# Fitting a nanobody to a DNA repair protein, one side chain at a time

Let's begin with a leucine near the tail of the target chain, where the first and third binding loops of our starting nanobody, CDR1 and CDR3, meet. It belongs to methylated-DNA--protein-cysteine methyltransferase, a DNA repair protein, here from Desulfurococcaceae. Every structure and outcome we discuss comes from computation, and none has been measured.

Here is the target: MLVLEPNKGFLRKADKKELYEAIYILTMLIPIGKVTTYKSIAKVLGVHPRLVGIALKKNKKPIIIPCHRVISSDGSIRGYSVGGKNVKKKLLEIEGVRIIGEKVDPKYIIDISEQLIS

And here is the starting nanobody: QLQLQESGPGLVKPSETLSLTCTVSGGPVLSKNFGSSWIRQPPGKGLEWIGHIYYSGRTDYNPSLKNRVTISVDTSKNQFSLKLSSVTAADTAVYYCARILELLRFLDSRGQGTLVTVSS

In silico complex, binder last:
């Protein structure tokens, strides 16, 4: 992923810190009552979905950066750094996200790239 | 799928103005969170950013080029353009138009590039 340095007049490769910041910024764009996927975020940044999972696991500000709103592409709720997947499921339900068994209702899953262009 | 295509003369005489157009298809030339940039790569060198036009219409130029650069947009044709005045051999490069994700300053997509040679 190349990054524009406008004050210096060149492009360079993004570093790991910038990629983490980008993941956190995209995560903050997920509206309350919606979720997106690791794959959706990864596609915007041209990175592997595993990097998104690692960055969100390292999130030190889970209230400000709503990493509980990021799920697997198949609708599955995976782990959550604060209290595991049961806490993640409960947070999503409080926000009005419908969960059927262990899977989020697809109606609530958004493509994060659409938040960038709307 | 957004696509960008550069067009313009491949040969420009010294002291004249280099003029290129980028035609955007598969999406609007201006959209929220995305801006449009011109980039170049001189032979044997790295990528150099020339300038950028924001969704707002504001422009920023590379400080080393800013007195010679004009970037403009024509939304009715879904195009944006580059004019680089008073060219020299140092301006010989492959020129690219690109879409930048402005929130993160990440290069989102770019055209194939077009070689512009400055020569007598």
């Amino acid at each position: 992923m190349l990054v524009l340095e406008p004050n210096k007049g060149f492009l360079r490769k993004a570093d790991k810190k910038e990629l983490y910041e980008a993941i956190y910024i995209l995560t903050m764009l997920i509206p309350i009552g919606k979720v997106t996927t690791y794959k959706s975020i990864a596609k915007v940044l041209g990175v592997h979905p595993r990097l998104v999972g690692i960055a969100l696991k390292k999130n030190k500000k889970p209230i400000i950066i709503p990493c509980h709103r990021v799920i697997s592409s198949d609708g599955s709720i995976r782990g959550y750094s604060v209290g595991g997947k049961n806490v993640k499921k409960k947070l999503l339900e409080i926000e009005g996200v419908r969960i059927i068994g262990e899977k989020v209702d697809p109606k609530y899953i958004i493509d994060i790239s659409e938040q960038l262009i709307s | 799928q957004l696509q960008l295509q550069e067009s313009g003369p491949g040969l420009v005489k010294p002291s004249e103005t280099l003029s290129l157009t980028c035609t955007v298809s598969g999406g609007p030339v201006l959209s929220k969170n995305f801006g449009s940039s011109w980039i170049r790569q001189p032979p044997g060198k790295g990528l150099e950013w020339i300038g950028h036009i924001y969704y707002s219409g504001r422009t920023d130029y590379n400080p080393s080029l800013k007195n010679r650069v004009t970037i403009s947009v024509d939304t009715s044709k879904n195009q944006f353009s580059l004019k680089l005045s008073s060219v020299t051999a140092a301006d010989t490069a492959v020129y690219y138009c690109a879409r930048i994700l402005e929130l993160l300053r990440f290069l989102d997509s770019r055209g194939q590039g077009t070689l512009v040679t400055v020569s007598s």

We number each chain sequentially, without an antibody scheme, which makes that leucine Leu116. The nanobody's CDR3 also pairs with a target strand at Leu2 and Leu4 and leans on a helix at Ala22 and Ile25, while its framework meets target Gly9 and Leu11. Each mutant makes one substitution in the best design so far and is compared with it.

## 1. L101D

We start in CDR3, where Leu101 rests against target Leu116, and put in aspartate. The mutant scores far below the starting design. No reliable bound arrangement emerges, so we have no new contacts to read. Placing a charge against a leucine is probably costly.

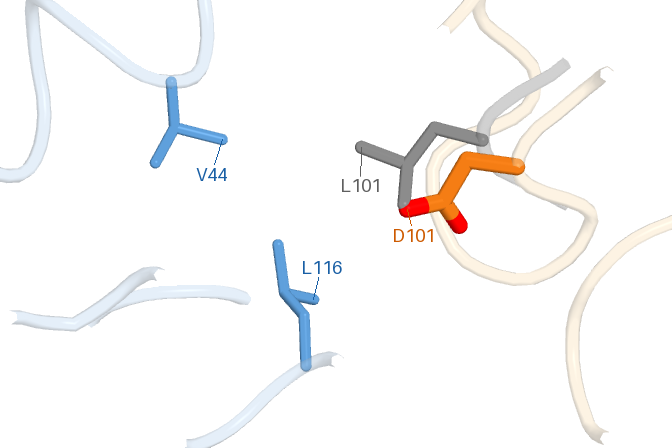
L101D beside target Val44 and Leu116, with the old side chain gray, the new one orange and target residues blue. These views use one predicted model apiece and draw its polar contacts as dashes; a bond that most other predictions lack is treated as absent in the text.

## 2. L107R

Leu107 in CDR3 makes a backbone hydrogen bond with target Leu2 and nestles against Leu2 and Leu11. With arginine here, predicted binding is much weaker. The complex cannot be modelled with confidence, and I suspect a long, charged side chain suits those leucines poorly.

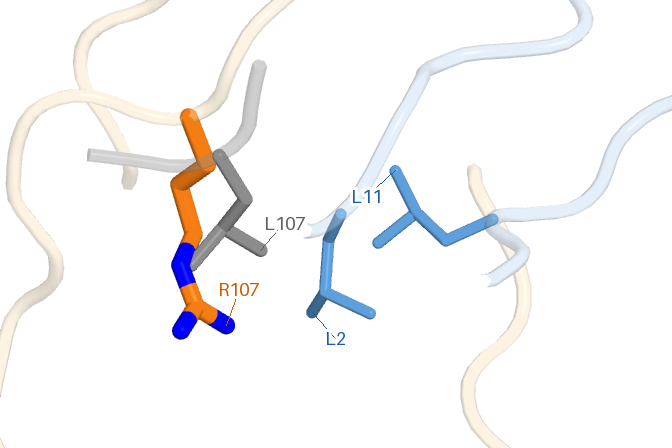
L107R with target Leu2 and Leu11.

## 3. L107I

Now take the same Leu107, against target Leu2 and Leu11, and make it isoleucine. The predicted effect is strongly negative, again without a dependable placement on the target. Hydrophobicity alone seems insufficient: isoleucine branches closer to the backbone, and that shape may not fit.

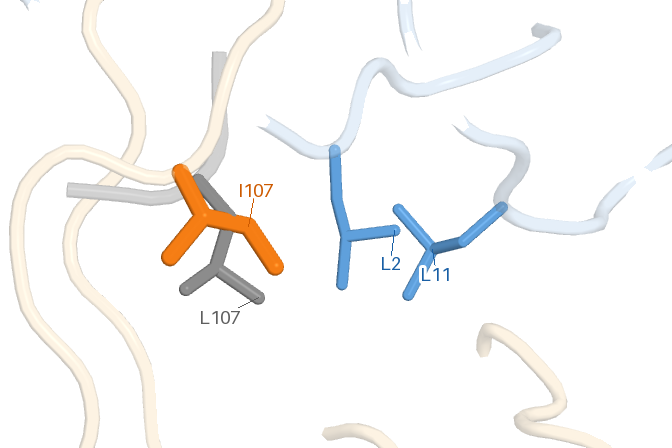
L107I with target Leu2 and Leu11.

## 4. L101Y

We return to Leu101, the neighbor of target Leu116, and substitute tyrosine. This mutant is inferior by the score, so we keep the starting design. Tyrosine still touches Leu116, but nanobody Lys32 no longer leans on target Ser118, and nanobody Phe106 loses target Val3. Accommodating the ring may disturb its surroundings.

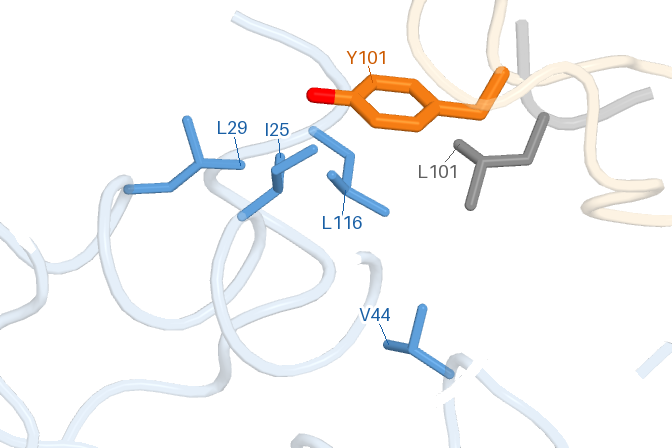
L101Y among target Ile25, Leu29, Val44 and Leu116.

## 5. S31H

Over in CDR1, Ser31 has no consistent contact with the target. Changing it to histidine is predicted to improve binding, and we carry S31H forward. His31 lies against target Ile117 and hydrogen-bonds to its backbone, while nanobody Leu104 picks up target Leu26. The larger side chain seems to span a gap that serine cannot.

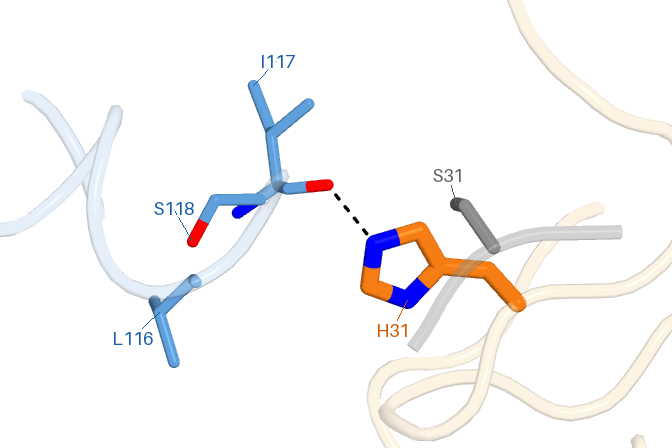
S31H beside target Leu116, Ile117 and Ser118.

## 6. L103D

Leu103 in CDR3 covers Ile25 and Leu29 on the target helix. Make it aspartate, and the mutant scores below the best design so far. Asp103 finds no stable partner, and nanobody Leu104 loses target Leu26. Contacts gained elsewhere apparently cannot make up for uncovering this hydrophobic patch.

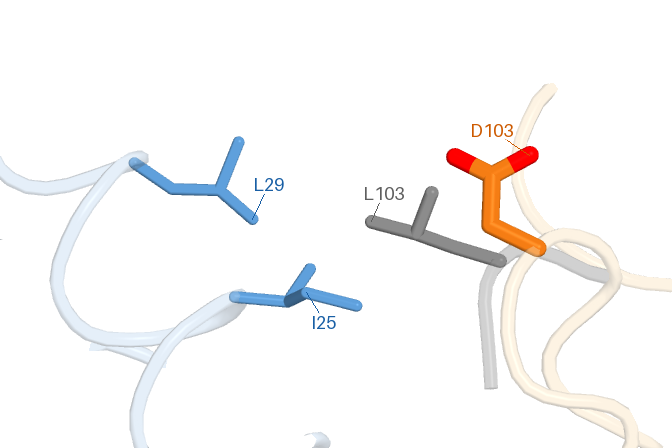
L103D with target Ile25 and Leu29.

## 7. D60N

Asp60 in CDR2 forms a salt bridge with target Lys8. What happens with asparagine, similar in shape but neutral? Predicted binding is essentially unchanged, and aspartate stays. Asn60 makes no lasting target contact, which suggests the salt bridge contributes little overall, as is common for charge pairs exposed to water.

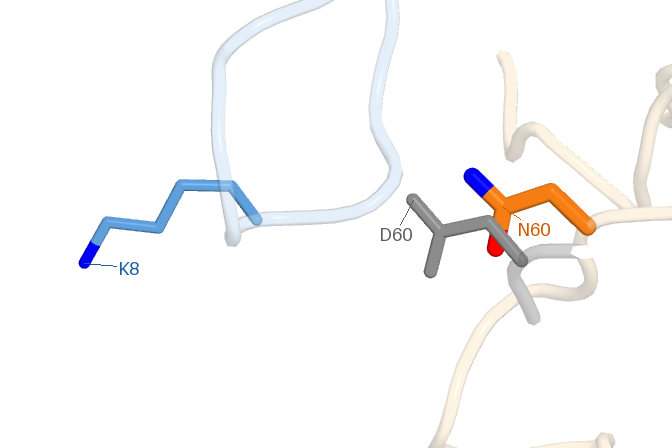
D60N with target Lys8.

## 8. F106K

Phe106 in CDR3 currently touches target Met1 and Val3, and we replace it with lysine. The predicted effect is positive, so F106K joins S31H. Lys106 lies along target Met1 and Leu45 and hydrogen-bonds to the backbone of Val44. Remember that lysine is a hydrocarbon chain with a charged tip. This spot plausibly has a use for both parts.

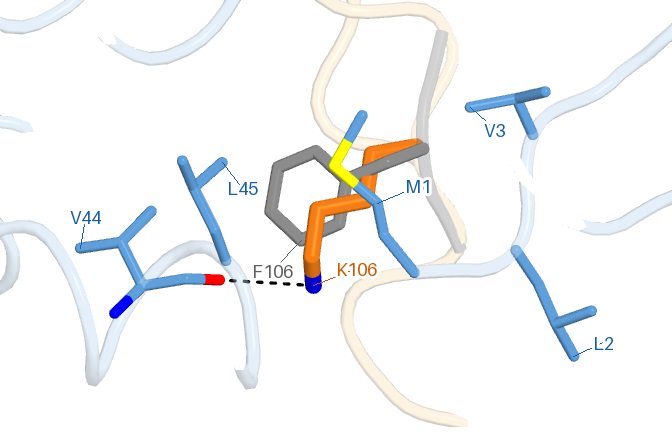
F106K among target Met1, Val3, Val44 and Leu45.

## 9. K106W

That lysine, with its contacts to target Met1, Val44 and Leu45, now becomes tryptophan. The mutant scores far below the best design so far. The ring touches those same residues plus Ala22 and Leu26, but the hydrogen bond is gone, and nanobody Phe34, Leu103 and Leu104 all give up some packing. The bulky ring may gain its contacts at their expense.

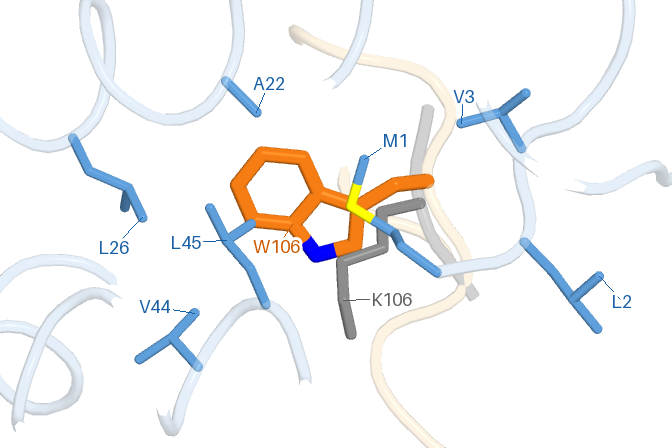
K106W among target Met1, Ala22, Leu26, Val44 and Leu45.

## 10. R105I

Next door, Arg105 pairs backbone to backbone with target Leu4 and makes a further hydrogen bond to that residue's backbone. Isoleucine here is predicted to impair binding severely. The pairing survives, but simple packing against Leu4 replaces the additional bond. This strand edge probably prefers a side chain that can donate a hydrogen bond.

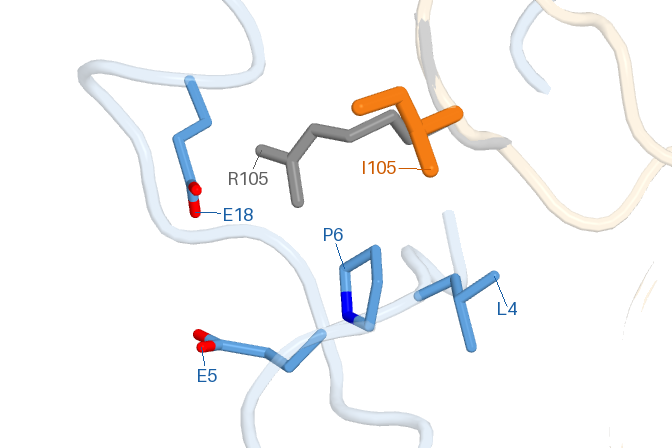
R105I with target Leu4, Glu5, Pro6 and Glu18.

## 11. N33Y

Asn33 in CDR1 hydrogen-bonds to the backbone of target Leu116. Swap it for tyrosine, and predicted binding is far weaker. The ring rests on Leu116 without that bond, and nanobody Leu104 loses target Leu26. Once again, packing looks like a poor exchange for a well-placed polar contact.

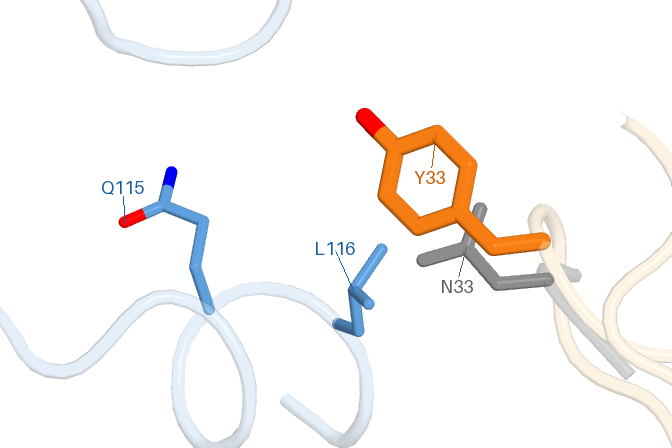
N33Y beside target Gln115 and Leu116.

## 12. H31L

Nanobody His31 at this point touches target Ile117 and bonds to the backbones of Ile117 and Ser118. With leucine instead, the score is about level, and we retain histidine. Leu31 keeps only the packing on Ile117, so filling that space may be what counts. Contacts around nanobody Trp49 also rearrange, however, which clouds the comparison.

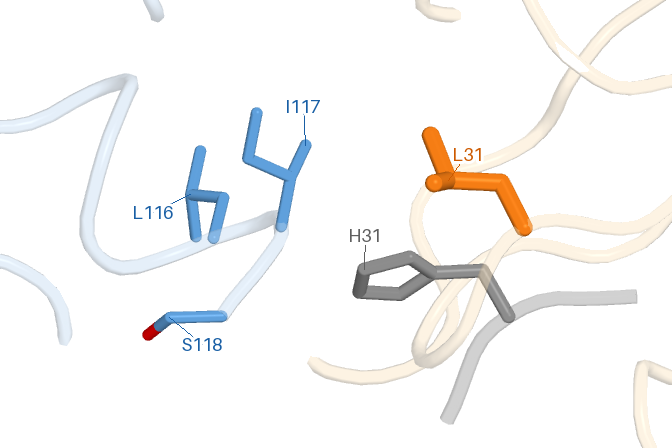
H31L beside target Leu116, Ile117 and Ser118.

## 13. L101Y

Leu101 still sits against target Leu116, and we substitute tyrosine, now with His31 and Lys106 in the nanobody. This mutant scores above the best design so far, and we keep L101Y.

Tyr101 has the same partner as leucine, so the gains appear elsewhere. Nanobody Asn33 bonds to the backbone of target Ser118, while nanobody Glu48 and Lys106 settle against target Phe10 and Val44, respectively. Why the reversal from mutant 4? Perhaps removing Phe106 leaves room for the ring, but position 31 has changed too, and we cannot separate their effects.

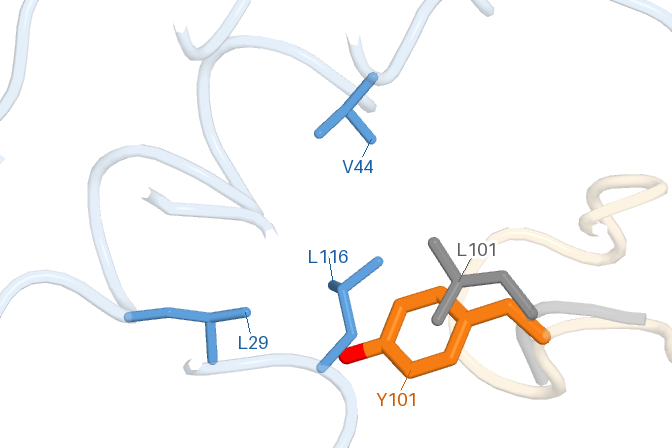
L101Y with target Leu29, Val44 and Leu116.

## 14. D60L

Back to Asp60 and its salt bridge with target Lys8, this time substituting leucine. The predicted effect is negative. Leu60 only grazes target Pro6, and framework Leu47 loses its backbone hydrogen bond with target Leu11. Since asparagine is tolerated, a hydrophobic group unsettling the framework is a likelier cause than the missing charge.

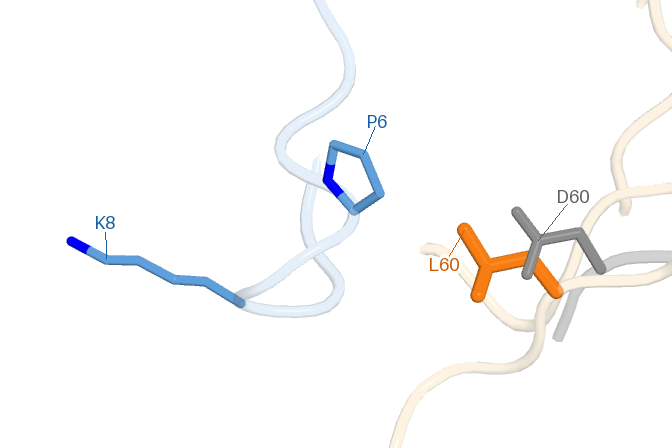
D60L with target Pro6 and Lys8.

## 15. D60W

The same Asp60, paired with target Lys8, now becomes tryptophan. The result is far inferior by the score. Trp60 presses against target Gly9, nanobody Trp49 gains new neighbors, and nanobody Glu48 loses target Phe10. Taken together, the substitutions here suggest a preference for something small and polar.

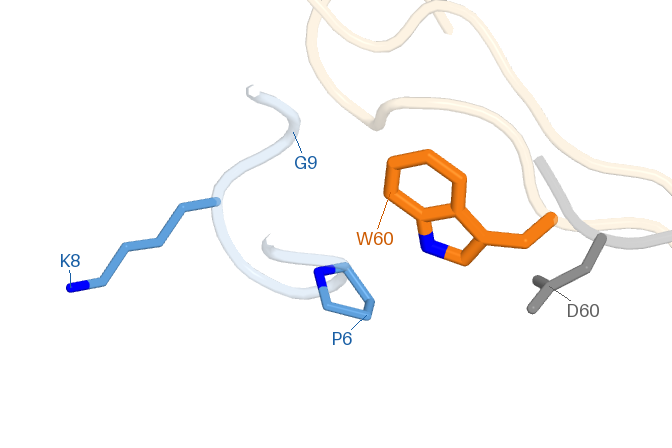
D60W with target Pro6, Lys8 and Gly9.

## 16. K106R

Lys106 touches target Met1, Val44 and Leu45 and bonds to the Val44 backbone. We substitute arginine, which has the same charge. Predicted binding is much weaker. The hydrogen bond remains, but the Leu45 contact goes, and nanobody Arg105 and Leu107 lose target Pro6 and Leu11, respectively. Arginine's broad tip may fit less well than lysine's slim one.

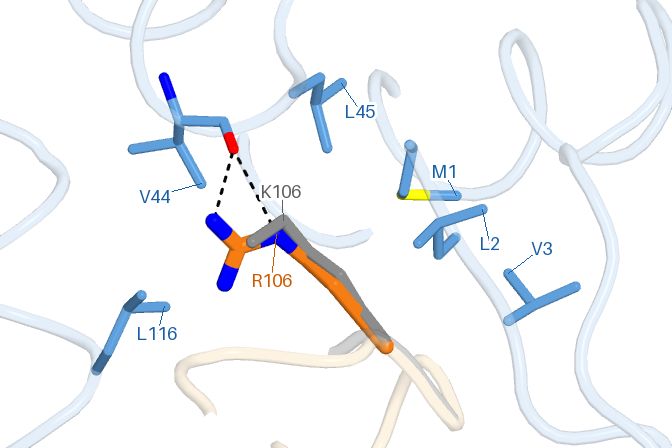
K106R among target Met1, Val44, Leu45 and Leu116.

## 17. F34I

Phe34 in CDR1 spans target Leu116 and Ile117. Replacing it with isoleucine has a large negative predicted effect. Ile34 reaches only Ile117, and neighboring Asn33 loses its bond to the Leu116 backbone. The ring probably helps hold CDR1 in position against the target's tail.

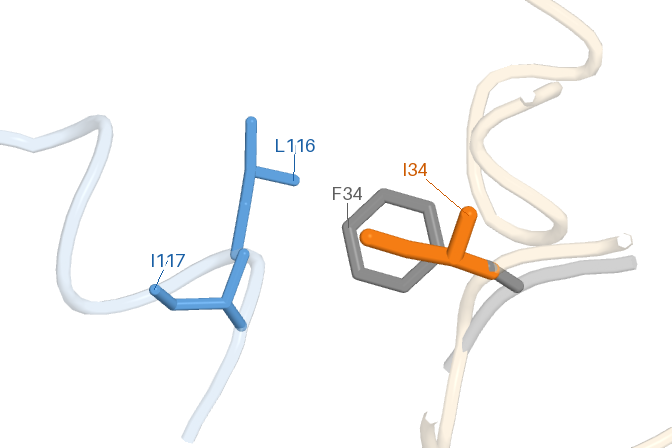
F34I with target Leu116 and Ile117.

## 18. Y101F

Tyr101 rests on target Leu116, and changing it to phenylalanine removes just the hydroxyl. The mutant scores below the best design so far. Phe101 keeps Leu116 and adds target Leu26, but nanobody Asn33 loses its bond to target Ser118, and Lys106 its packing against target Val44. The hydroxyl has no evident target partner, so the contacts don't fully explain the preference.

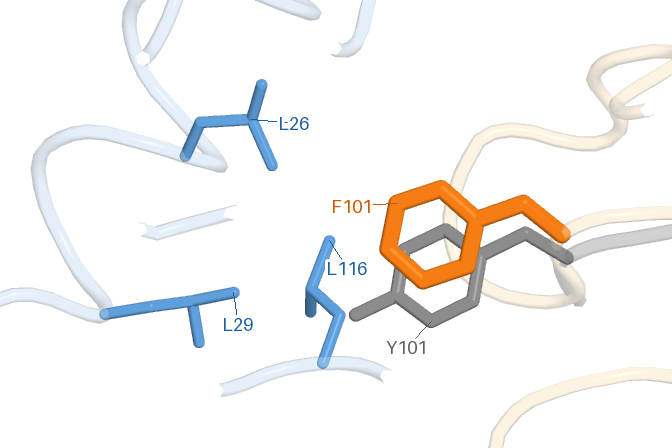
Y101F with target Leu26, Leu29 and Leu116.

## 19. K32S

Lys32 in CDR1 just brushes target Ser118, and we shorten it to serine. Predicted binding hardly moves, so lysine stays. Ser32 has no persistent contact, consistent with a position at the margin of the interface.

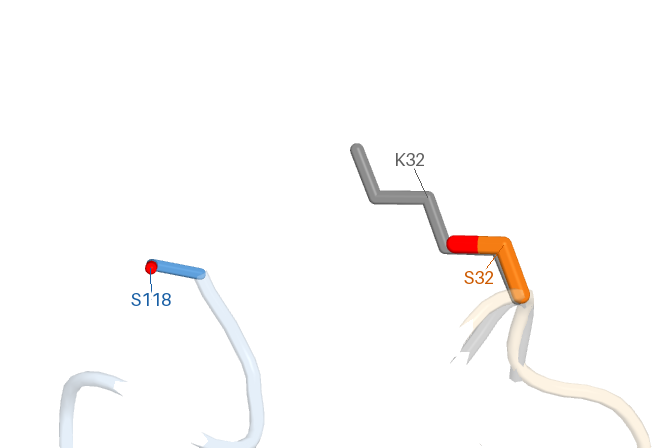
K32S beside target Ser118.

## What this target wants

The best design overall carries S31H, L101Y and F106K. It scores far above the start, and its interface is predicted with confidence.

Here is its sequence: QLQLQESGPGLVKPSETLSLTCTVSGGPVLHKNFGSSWIRQPPGKGLEWIGHIYYSGRTDYNPSLKNRVTISVDTSKNQFSLKLSSVTAADTAVYYCARIYELLRKLDSRGQGTLVTVSS

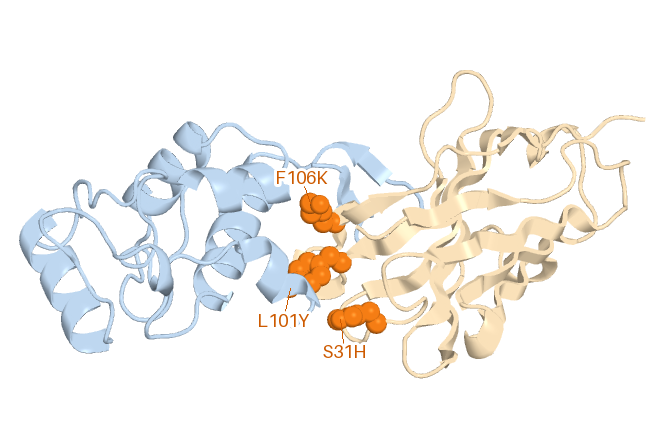
The whole final complex, with the target pale blue, the nanobody pale orange and side chains that differ from the start as orange spheres.

So what should you take home? In CDR3, the predictions favor backbone pairing with target Leu2 and Leu4, supported by leucine at 107 and a hydrogen-bonding arginine at 105. They favor hydrophobic cover for the helix around target Ile25, supplied by Leu103 and Leu104, and a slender lysine at 106 that reaches the backbone of target Val44. Tyrosine is preferred at 101, though only in the design already carrying His31 and Lys106.

At the target's tail, they favor nanobody Phe34 for packing, Asn33 for hydrogen bonds to the backbone, and histidine or leucine at 31 to reach target Ile117. Position 32 looks permissive. Beside the framework contacts with target Gly9 and Leu11, position 60 does best small and polar, with or without a charge.

The predictions argue against aspartate at 101 or 103, arginine at 107, broad side chains at 106, hydrophobic bulk at 60, and trading the hydrogen bonds at 33 or 105 for packing. Be wary even of conservative substitutions such as L107I and K106R, because in these models the shape of a side chain matters along with its chemical class.